The target is a 6-phosphogluconate dehydrogenase NADP-binding domain-containing protein from Pseudomonadota.

Target sequence: MRICMIGVGLMGHGIAKNILRAGSYHLSFLHHDGNQPIDDLLAAGAIQSETMSMICPNADIILLCVTGAPEVETVLFSEQGVFANAQPGQIVLDCSTSLPEKSRTFAKRLATKQIRFIDAAMTRTPKEAEQGKLNLILGGDEADIQEVMDLLNCFADKITFAGPVGAGHGLKLIHNYVSLGFAAILSEAAAAPAQKPLTHKH

Starting nanobody, numbered sequentially: EVQLVESGGGLVQAGGSLGLSCSASGLTVSDAVNGWYRQAPGKQREFVARITRAGRTYYADTVKGRFTISRDNAKNTVYLQMNSLKPEDTAVYYCSSYTNTPPDYWGQGTLVTVSS

Modelled complex:
Amino acid sequence: MRICMIGVGLMGHGIAKNILRAGSYHLSFLHHDGNQPIDDLLAAGAIQSETMSMICPNADIILLCVTGAPEVETVLFSEQGVFANAQPGQIVLDCSTSLPEKSRTFAKRLATKQIRFIDAAMTRTPKEAEQGKLNLILGGDEADIQEVMDLLNCFADKITFAGPVGAGHGLKLIHNYVSLGFAAILSEAAAAPAQKPLTHKH
Amino acid sequence: EVQLVESGGGLVQAGGSLGLSCSASGLTVSDAVNGWYRQAPGKQREFVARITRAGRTYYADTVKGRFTISRDNAKNTVYLQMNSLKPEDTAVYYCSSYTNTPPDYWGQGTLVTVSS
């Protein structure tokens, strides 16, 4: 499989390393002026590129690991972004921190070119990313998720299916809320998947 | 050496049907993303159909419901069945294969002419 990766920062570097360690993927990534060294990725066989037009058109999976929803939107929908360069049947796998309603909007727009979308919200830190021990919370079509499971297992310890597109980010928001130590809110948040409508019928 | 060889092109009347074949050697079609593209005279090459590694199929809006992409892994061959053909379907048709690593492979093309 060909993986086009966008975002090799603190989390993305560890993800890329673990994908390369599996040995069964061709990994290409966009060069950017991030602070992370990339020499070990190159030594492990990753291919650096300067443009999306060189790496996106024939990737099986376009993996995003950028800062948040505004950056995801720019990467996807800028004039020379993923949407401009992608082909029908490709999967956008968004591991960025983002918002459920934004993920649903992005997925709807990508679907106009028959591009599939999976939100894969991450928990844990860059240390666990390096160790291949992230926890992932997935939103998307179950059949599409099955196609990427082997890839996800390269860098994830626990993988939770939360429901349709946006549900991964939705459940992560509840998880982060709980992690802030609000015990009464924790009891209500444990019920919140039914209270936070993760439906995305359009 | 990888080769893709299209066959089955020709002249057909509007409303008719034609089946294209793409025989592959030096690669395994089940391990690749396979596609069909077409180029009419004076126009850019355009997407027609794609079959993914998982066997999912995708079509350009202009051919949905009329064209079917498939593959036979035992024969290492990709097919495009074209039904209800229209004069605007007249083009050179190219098959493509995108393996696990670059480069991408293209056939030499087969001409389809649809007369009114």
């Amino acid at each position: 499989m060909r993986i086009c990766m966008i975002g090799v920062g603190l989390m993305g570097h560890g993800i890329a390393k673990n994908i390369l360690r599996a040995g069964s993927y061709h990994l290409s990534f966009l060069h950017h002026d991030g602070n992370q060294p990339i020499d070990d990725l190159l030594a492990a066989g990753a291919i650096q590129s300067e443009t999306m037009s060189m790496i996106c058109p024939n990737a099986d999976i376009i993996l995003l690991c950028v800062t948040g929803a505004p950056e995801v939107e720019t990467v996807l929908f800028s004039e020379q972004g993923v949407f401009a360069n992608a082909q029908p049947g490709q999967i956008v796998l968004d591991c960025s921190t983002s918002l459920p309603e934004k993920s649903r909007t992005f997925a709807k727009r990508l679907a106009t070119k028959q591009i599939r979308f999976i939100d894969a919200a991450m928990t844990r830190t860059p240390k666990e990313a390096e160790q291949g021990k992230l926890n992932l919370i997935l939103g998307g079509d179950e059949a599409d998720i099955q196609e990427v499971m082997d890839l996800l297992n390269c860098f994830a310890d626990k993988i939770t299916f939360a429901g349709p597109v946006g549900a991964g980010h939705g459940l992560k928001l509840i998880h982060n809320y709980v992690s802030l130590g609000f015990a009464a809110i924790l009891s209500e948040a444990a019920a919140a998947p039914a209270q936070k409508p993760l439906t995305h019928k359009h | 050496e990888v080769q893709l060889v299209e066959s089955g092109g020709g002249l057909v009347q509007a409303g008719g049907s034609l089946g294209l074949s793409c025989s592959a050697s030096g690669l395994t079609v089940s391990d690749a993303v396979n596609g069909w593209y077409r180029q009419a005279p004076g126009k850019q090459r355009e997407f027609v159909a794609r079959i993914t590694r998982a066997g999912r199929t995708y079509y350009a809006d202009t051919v949905k419901g009329r064209f079917t992409i498939s593959r036979d892994n035992a024969k290492n061959t990709v097919y495009l069945q074209m039904n209800s053909l229209k004069p605007e379907d007249t083009a050179v048709y190219y098959c493509s294969s995108y393996t696990n690593t670059p480069p991408d492979y293209w056939g030499q093309g087969t001409l389809v002419t649809v007369s009114s």

Every structure and binding effect described here is predicted by computation, not measured.

The first variant changes Arg56 to Lys in CDR2 and Tyr98 to His in CDR3. Arg56 forms salt bridges with the target's Asp144 and Glu147, beside its like-charged Arg116, while Tyr98 rests on target Asn58. Predicted binding is essentially unchanged, so the starting design remains the parent. Lys56 keeps the salt bridges but packs less, and His98 adds hydrogen bonds to target Arg2 and Asp60.

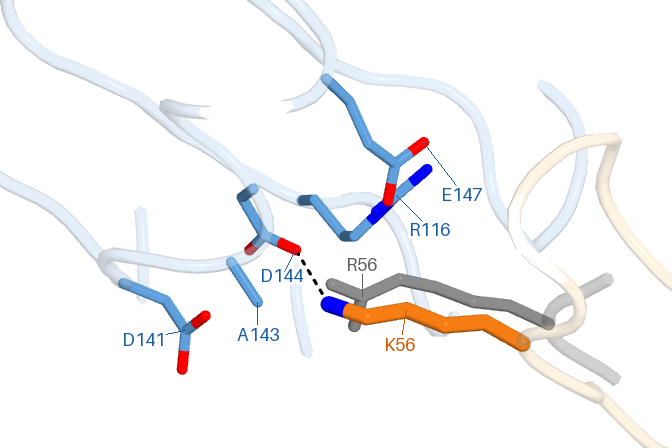
Arg56 to Lys near target Arg116, Asp144 and Glu147, with the old side chain gray, the new one orange and target residues blue. Dashes in these pictures mark polar contacts in a single prediction; the text counts only contacts that most of the models share.

Next, Tyr58 to Val in CDR2 accompanies Thr101 to Ser in CDR3. Tyr58 lies against target Pro88, Gly89 and Gln114 and hydrogen-bonds to Arg116; Thr101 touches target His26 and makes a backbone hydrogen bond to Arg2. In silico, the variant falls far below the parent. No reliable binding mode emerges, perhaps because valine cannot cover the ring's footprint, though either substitution could be responsible.

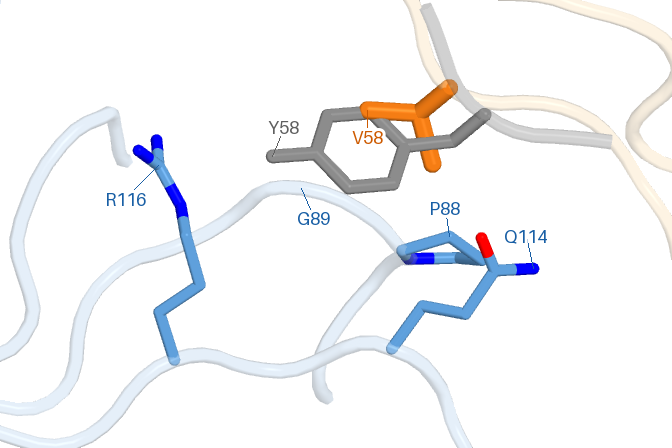
Tyr58 to Val, with target Pro88, Gly89, Gln114 and Arg116.

Tyr58 to Asp replaces the same ring, this time alongside Pro102 to Met, where the CDR3 proline sits against target Arg2 and His26. The pair is predicted to diminish binding sharply. Again the nanobody cannot be placed with confidence, and the two effects cannot be separated.

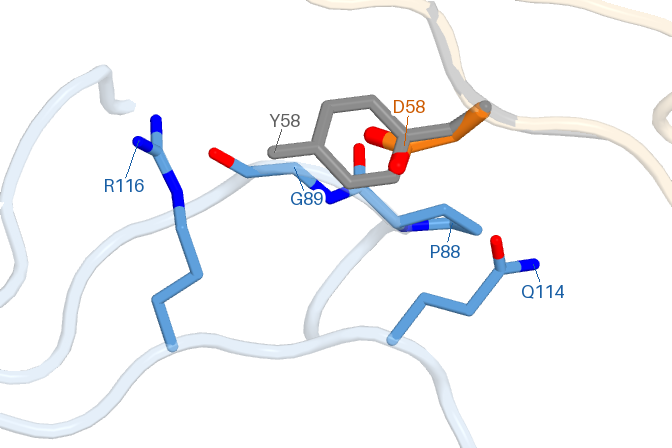
Tyr58 to Asp, overlaid on the parent's pose beside target Pro88, Gly89, Gln114 and Arg116.

Tyr98 to His now comes alone, replacing the ring on target Asn58. This variant outperforms the parent in silico and takes its place. His98 packs against target Asn58 and Arg2 and hydrogen-bonds to Arg2 and Asp60; a compact ring that can both donate and accept probably suits this polar patch. By comparison, Lys56 appears to have cancelled that benefit in the first variant.

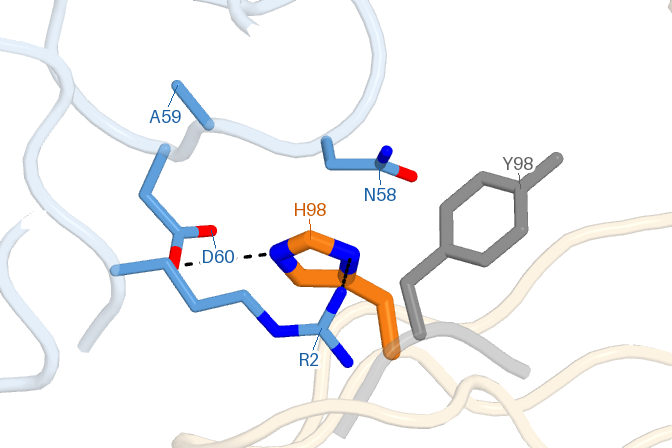
Tyr98 to His among target Arg2, Asn58 and Asp60.

On the His98 parent, Pro102 to Ile alters the residue resting on target Arg2 and His26. Predicted binding drops steeply. The complex has no dependable pose, suggesting that proline's compact ring or constrained backbone helps seat CDR3.

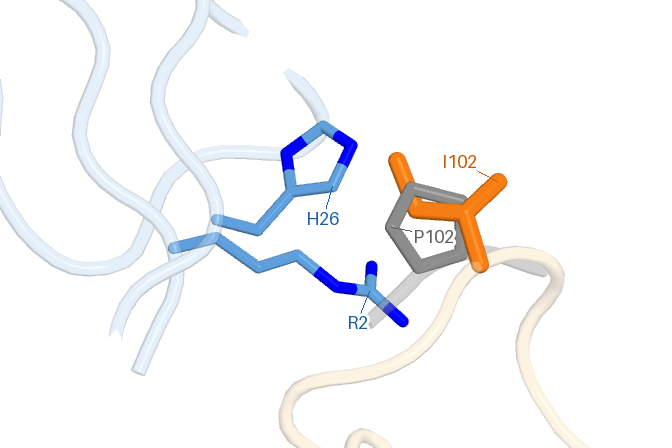
Pro102 to Ile beside target Arg2 and His26.

Asn100 to Thr changes a CDR3 residue that touches target Met1 and hydrogen-bonds to its backbone. The variant underperforms in silico. Thr100 keeps those interactions and adds a backbone hydrogen bond to target Arg2, but neighbouring Thr101 leaves target His26. A branched side chain may nudge the loop out of position.

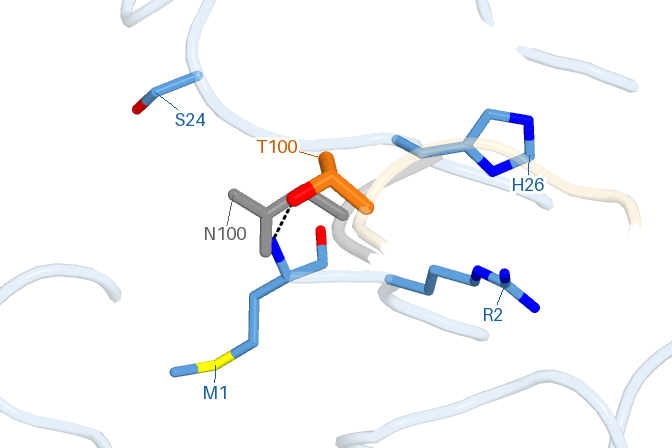
Asn100 to Thr, with target Met1, Arg2 and His26.

Arg50 to Lys and Tyr58 to Phe come together in CDR2. Arg50 hydrogen-bonds to the backbone of target Pro88, and Tyr58 covers that proline, Gly89 and Gln114 while bonding to Arg116. The combination is predicted to boost binding and becomes the parent. Lys50 retains the hydrogen bond and also packs against Pro88, while Phe58 contacts target Gly89, Gln114 and Arg116. The tyrosine hydroxyl seems dispensable, although neither substitution can be credited alone.

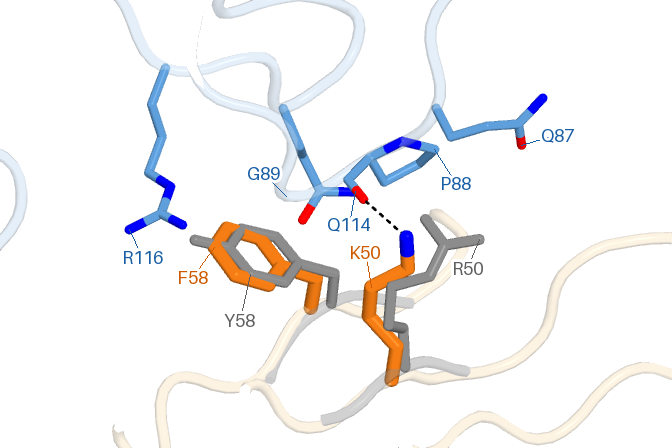
Tyr58 to Phe and Arg50 to Lys around target Pro88, Gly89, Gln114 and Arg116.

With Lys50, Phe58 and His98 in place, Pro102 to Asp swaps out the ring contacting target Arg2 and His26. It underperforms the parent by a wide margin in silico. Despite its complementary charge, Asp102 only grazes Arg2 and loses His26, so shape probably matters more than charge here.

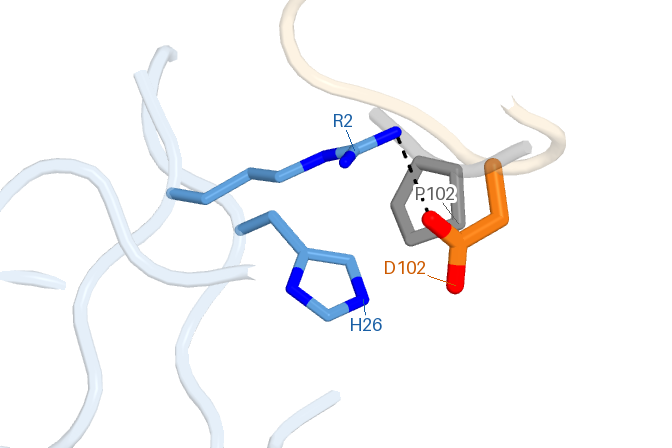
Pro102 to Asp next to target Arg2 and His26.

Another variant combines Pro102 to Asp with Lys50 to Arg, changing both the proline on target Arg2 and His26 and the lysine bonded to target Pro88. Modelled binding is greatly diminished. No trustworthy pose is found, and restoring arginine evidently does not compensate for losing the proline.

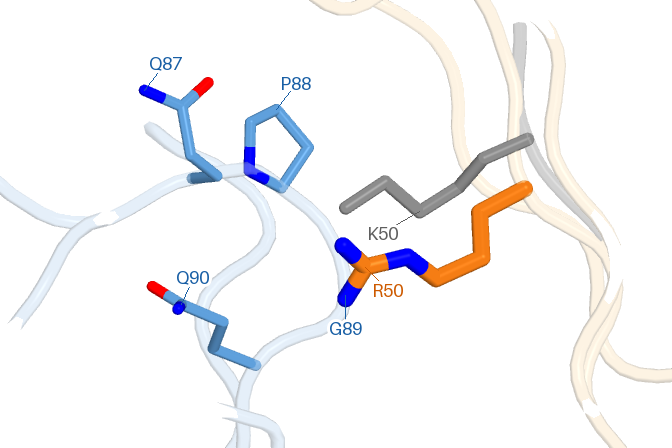
Lys50 to Arg near target Gln87, Pro88 and Gly89.

Arg53 to Trp and Arg56 to Lys alter the CDR2 salt bridges, the former to target Asp60 and the latter to target Asp144 and Glu147. This variant markedly underperforms in silico. Trp53 leans on target Met1 without engaging Asp60, and Lys56 pairs only with Asp144. Lost charge pairing is the likely cost, though each position's share is unknown.

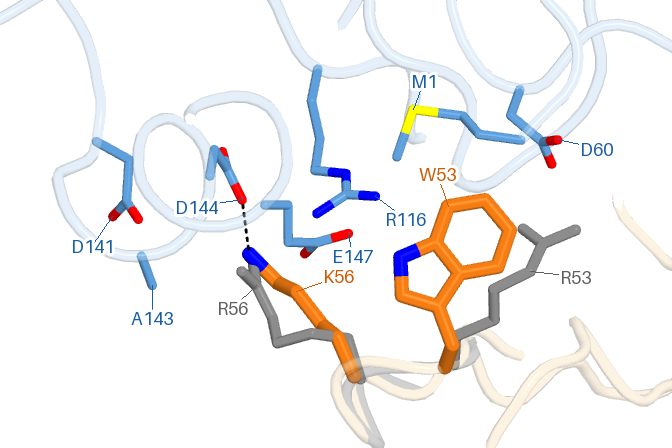
Arg56 to Lys and Arg53 to Trp, with target Met1, Asp60, Asp144 and Glu147.

In CDR3, Thr99 to Ile is paired with Thr101 to Tyr. Both threonines make backbone hydrogen bonds to target Arg2, and Thr101 also touches target His26. The prediction is a large loss of binding. Those contacts all persist, so they do not explain the result.

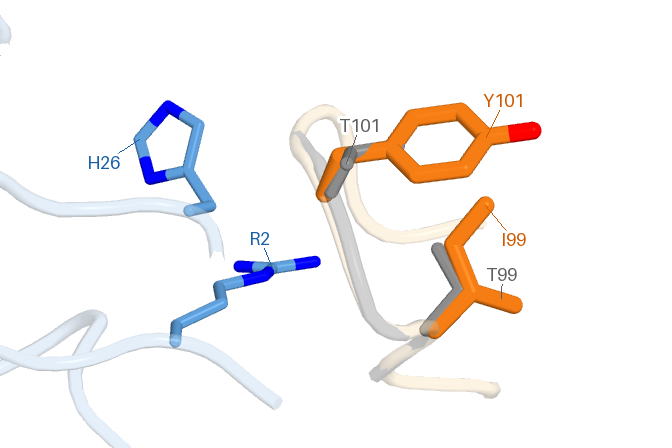
Thr101 to Tyr and Thr99 to Ile beside target Arg2 and His26.

Thr101 to Ile and Pro102 to Leu replace adjacent residues that each contact target Arg2 and His26. Together they are predicted to diminish binding severely. Ile101 keeps the backbone bond and Leu102 lies against target Arg2 and Asn58, but neither reaches His26. Losing that contact, along with proline's rigidity, may account for the decline.

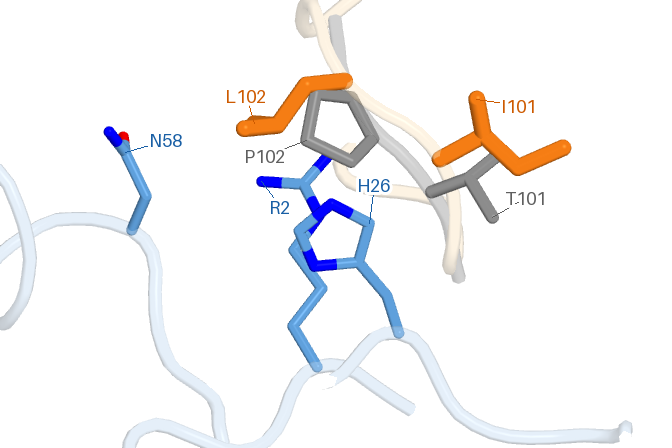
Pro102 to Leu and Thr101 to Ile, with target Arg2, His26 and Asn58.

Back in CDR2, Phe58 to Leu comes with Tyr59 to Phe. Phe58 spans target Gly89, Gln114 and Arg116, and Tyr59 makes a backbone hydrogen bond to Gln114. The parent far outperforms this variant in silico. Phe59 preserves the bond, whereas Leu58 reaches only Gly89 and Lys50 loses its packing against target Pro88. That points toward leucine without isolating it.

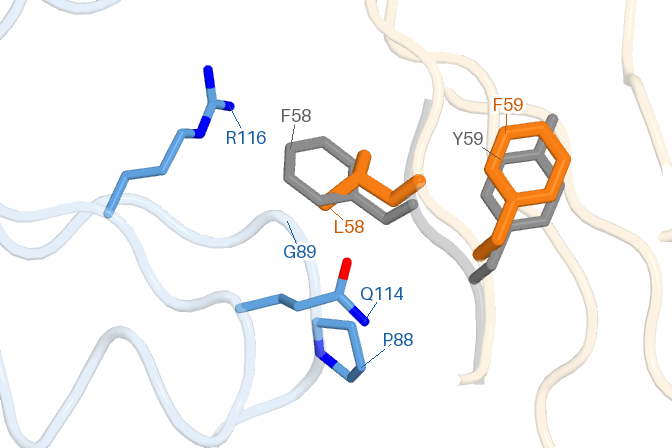
Phe58 to Leu and Tyr59 to Phe near target Gly89, Gln114 and Arg116.

Val33 to Ile, at a CDR1 position that just brushes target Asp60, is combined with Pro102 to Arg at the contact with target Arg2 and His26. Computed binding falls substantially. Ile33 makes no stable contact, Arg102 touches only His26, and the nanobody shifts. Its Thr52 gains target Glu147, but Lys50 leaves target Pro88 and Arg53 leaves Asp60, apparently a poor exchange.

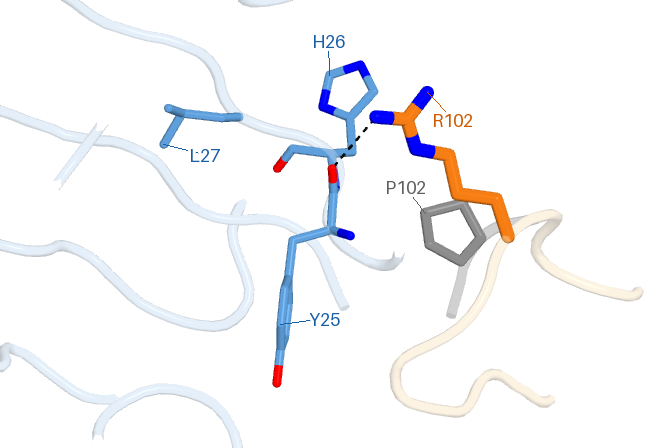
Pro102 to Arg, with the parent overlaid on the new pose beside target Tyr25, His26 and Leu27.

Arg56 to Asp and Phe58 to Gln replace the partner of target Asp144 and Glu147 and the ring on target Gly89, Gln114 and Arg116. The variant underperforms heavily in silico. There is no convincing pose to inspect, but an acid facing acids would plausibly be repelled, and glutamine lacks an aromatic face.

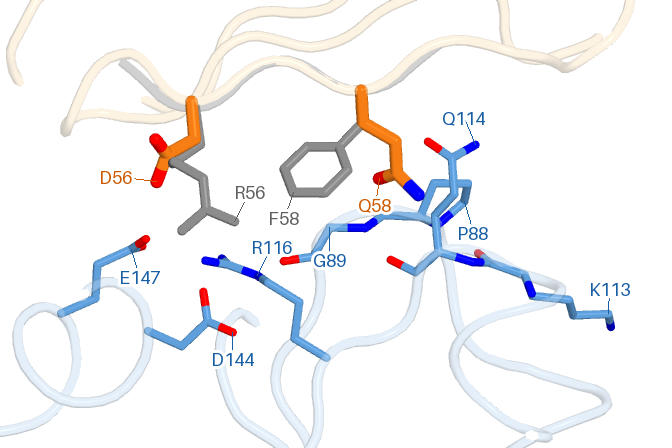
Phe58 to Gln and Arg56 to Asp, overlaid on the parent's pose near target Gln114, Arg116, Asp144 and Glu147.

Phe58 to Met changes only the ring lying across target Gly89, Gln114 and Arg116. It is predicted to diminish binding strongly. Met58 reaches the same residues, although Lys50 no longer packs against target Pro88. A flexible chain probably cannot replace a flat, rigid ring, which fits the other nonaromatic residues tried here.

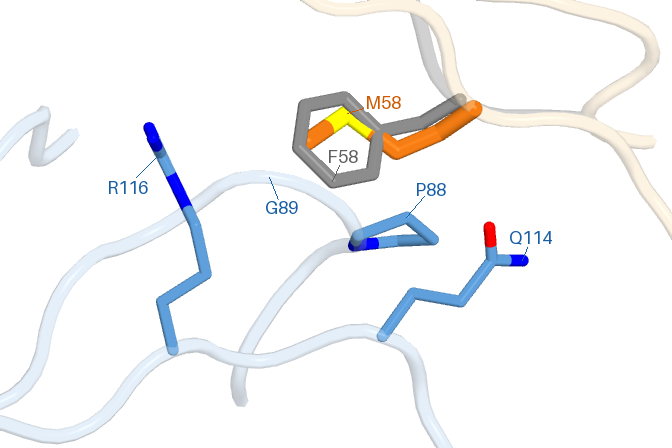
Phe58 to Met against target Pro88, Gly89, Gln114 and Arg116.

Lys50 to Met replaces the side chain that touches target Pro88 and hydrogen-bonds to its backbone. In silico, it underperforms the parent. Met50 contacts target Pro88 and Gly89 but loses the hydrogen bond, suggesting that the donor supplied by lysine or arginine is worth more than extra packing.

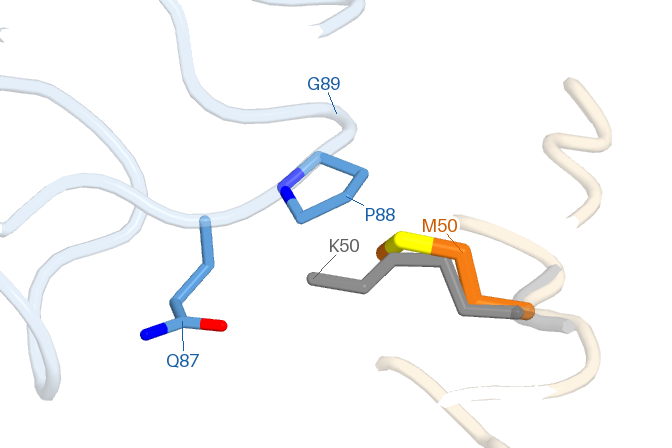
Lys50 to Met beside target Gln87, Pro88 and Gly89.

The best design carries Arg50 to Lys, Tyr58 to Phe and Tyr98 to His. It far outperforms the starting nanobody in silico, with a confidently modelled interface.

Final sequence: EVQLVESGGGLVQAGGSLGLSCSASGLTVSDAVNGWYRQAPGKQREFVAKITRAGRTFYADTVKGRFTISRDNAKNTVYLQMNSLKPEDTAVYYCSSHTNTPPDYWGQGTLVTVSS

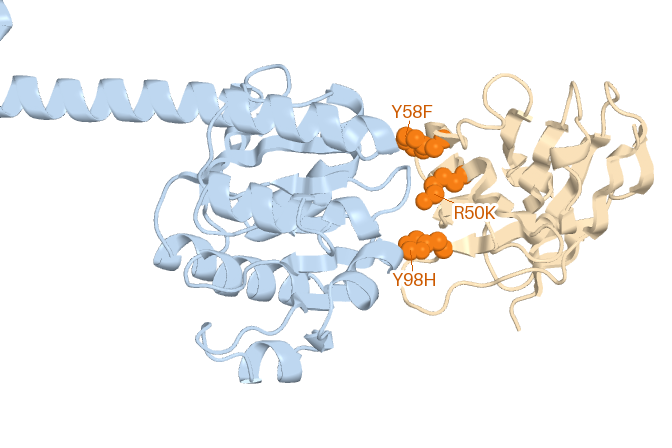
The final complex, with the target pale blue, the binder pale orange and side chains that differ from the start as orange spheres.

In CDR2, the predictions favor an aromatic ring at position 58, against target Gly89, Gln114 and Arg116, and a hydrogen-bond donor at 50 for the backbone of target Pro88. Phenylalanine with lysine is the best pairing tried. They also favor keeping Arg53 opposite target Asp60 and Arg56 opposite target Asp144 and Glu147.

In CDR3, they favor histidine at 98 to link target Arg2 and Asp60, asparagine at 100 against target Met1, and proline at 102 on target Arg2 and His26. Thr99 and Thr101 are best retained, though neither was changed alone, and the binder's Asp104, never varied, adds a salt bridge to Arg2.

The changes to avoid, by these predictions, are replacing Pro102, putting a nonaromatic residue at 58 and giving up the CDR2 salt bridges. Keeping the same target neighbours is not enough, since several variants do so and still lose predicted binding.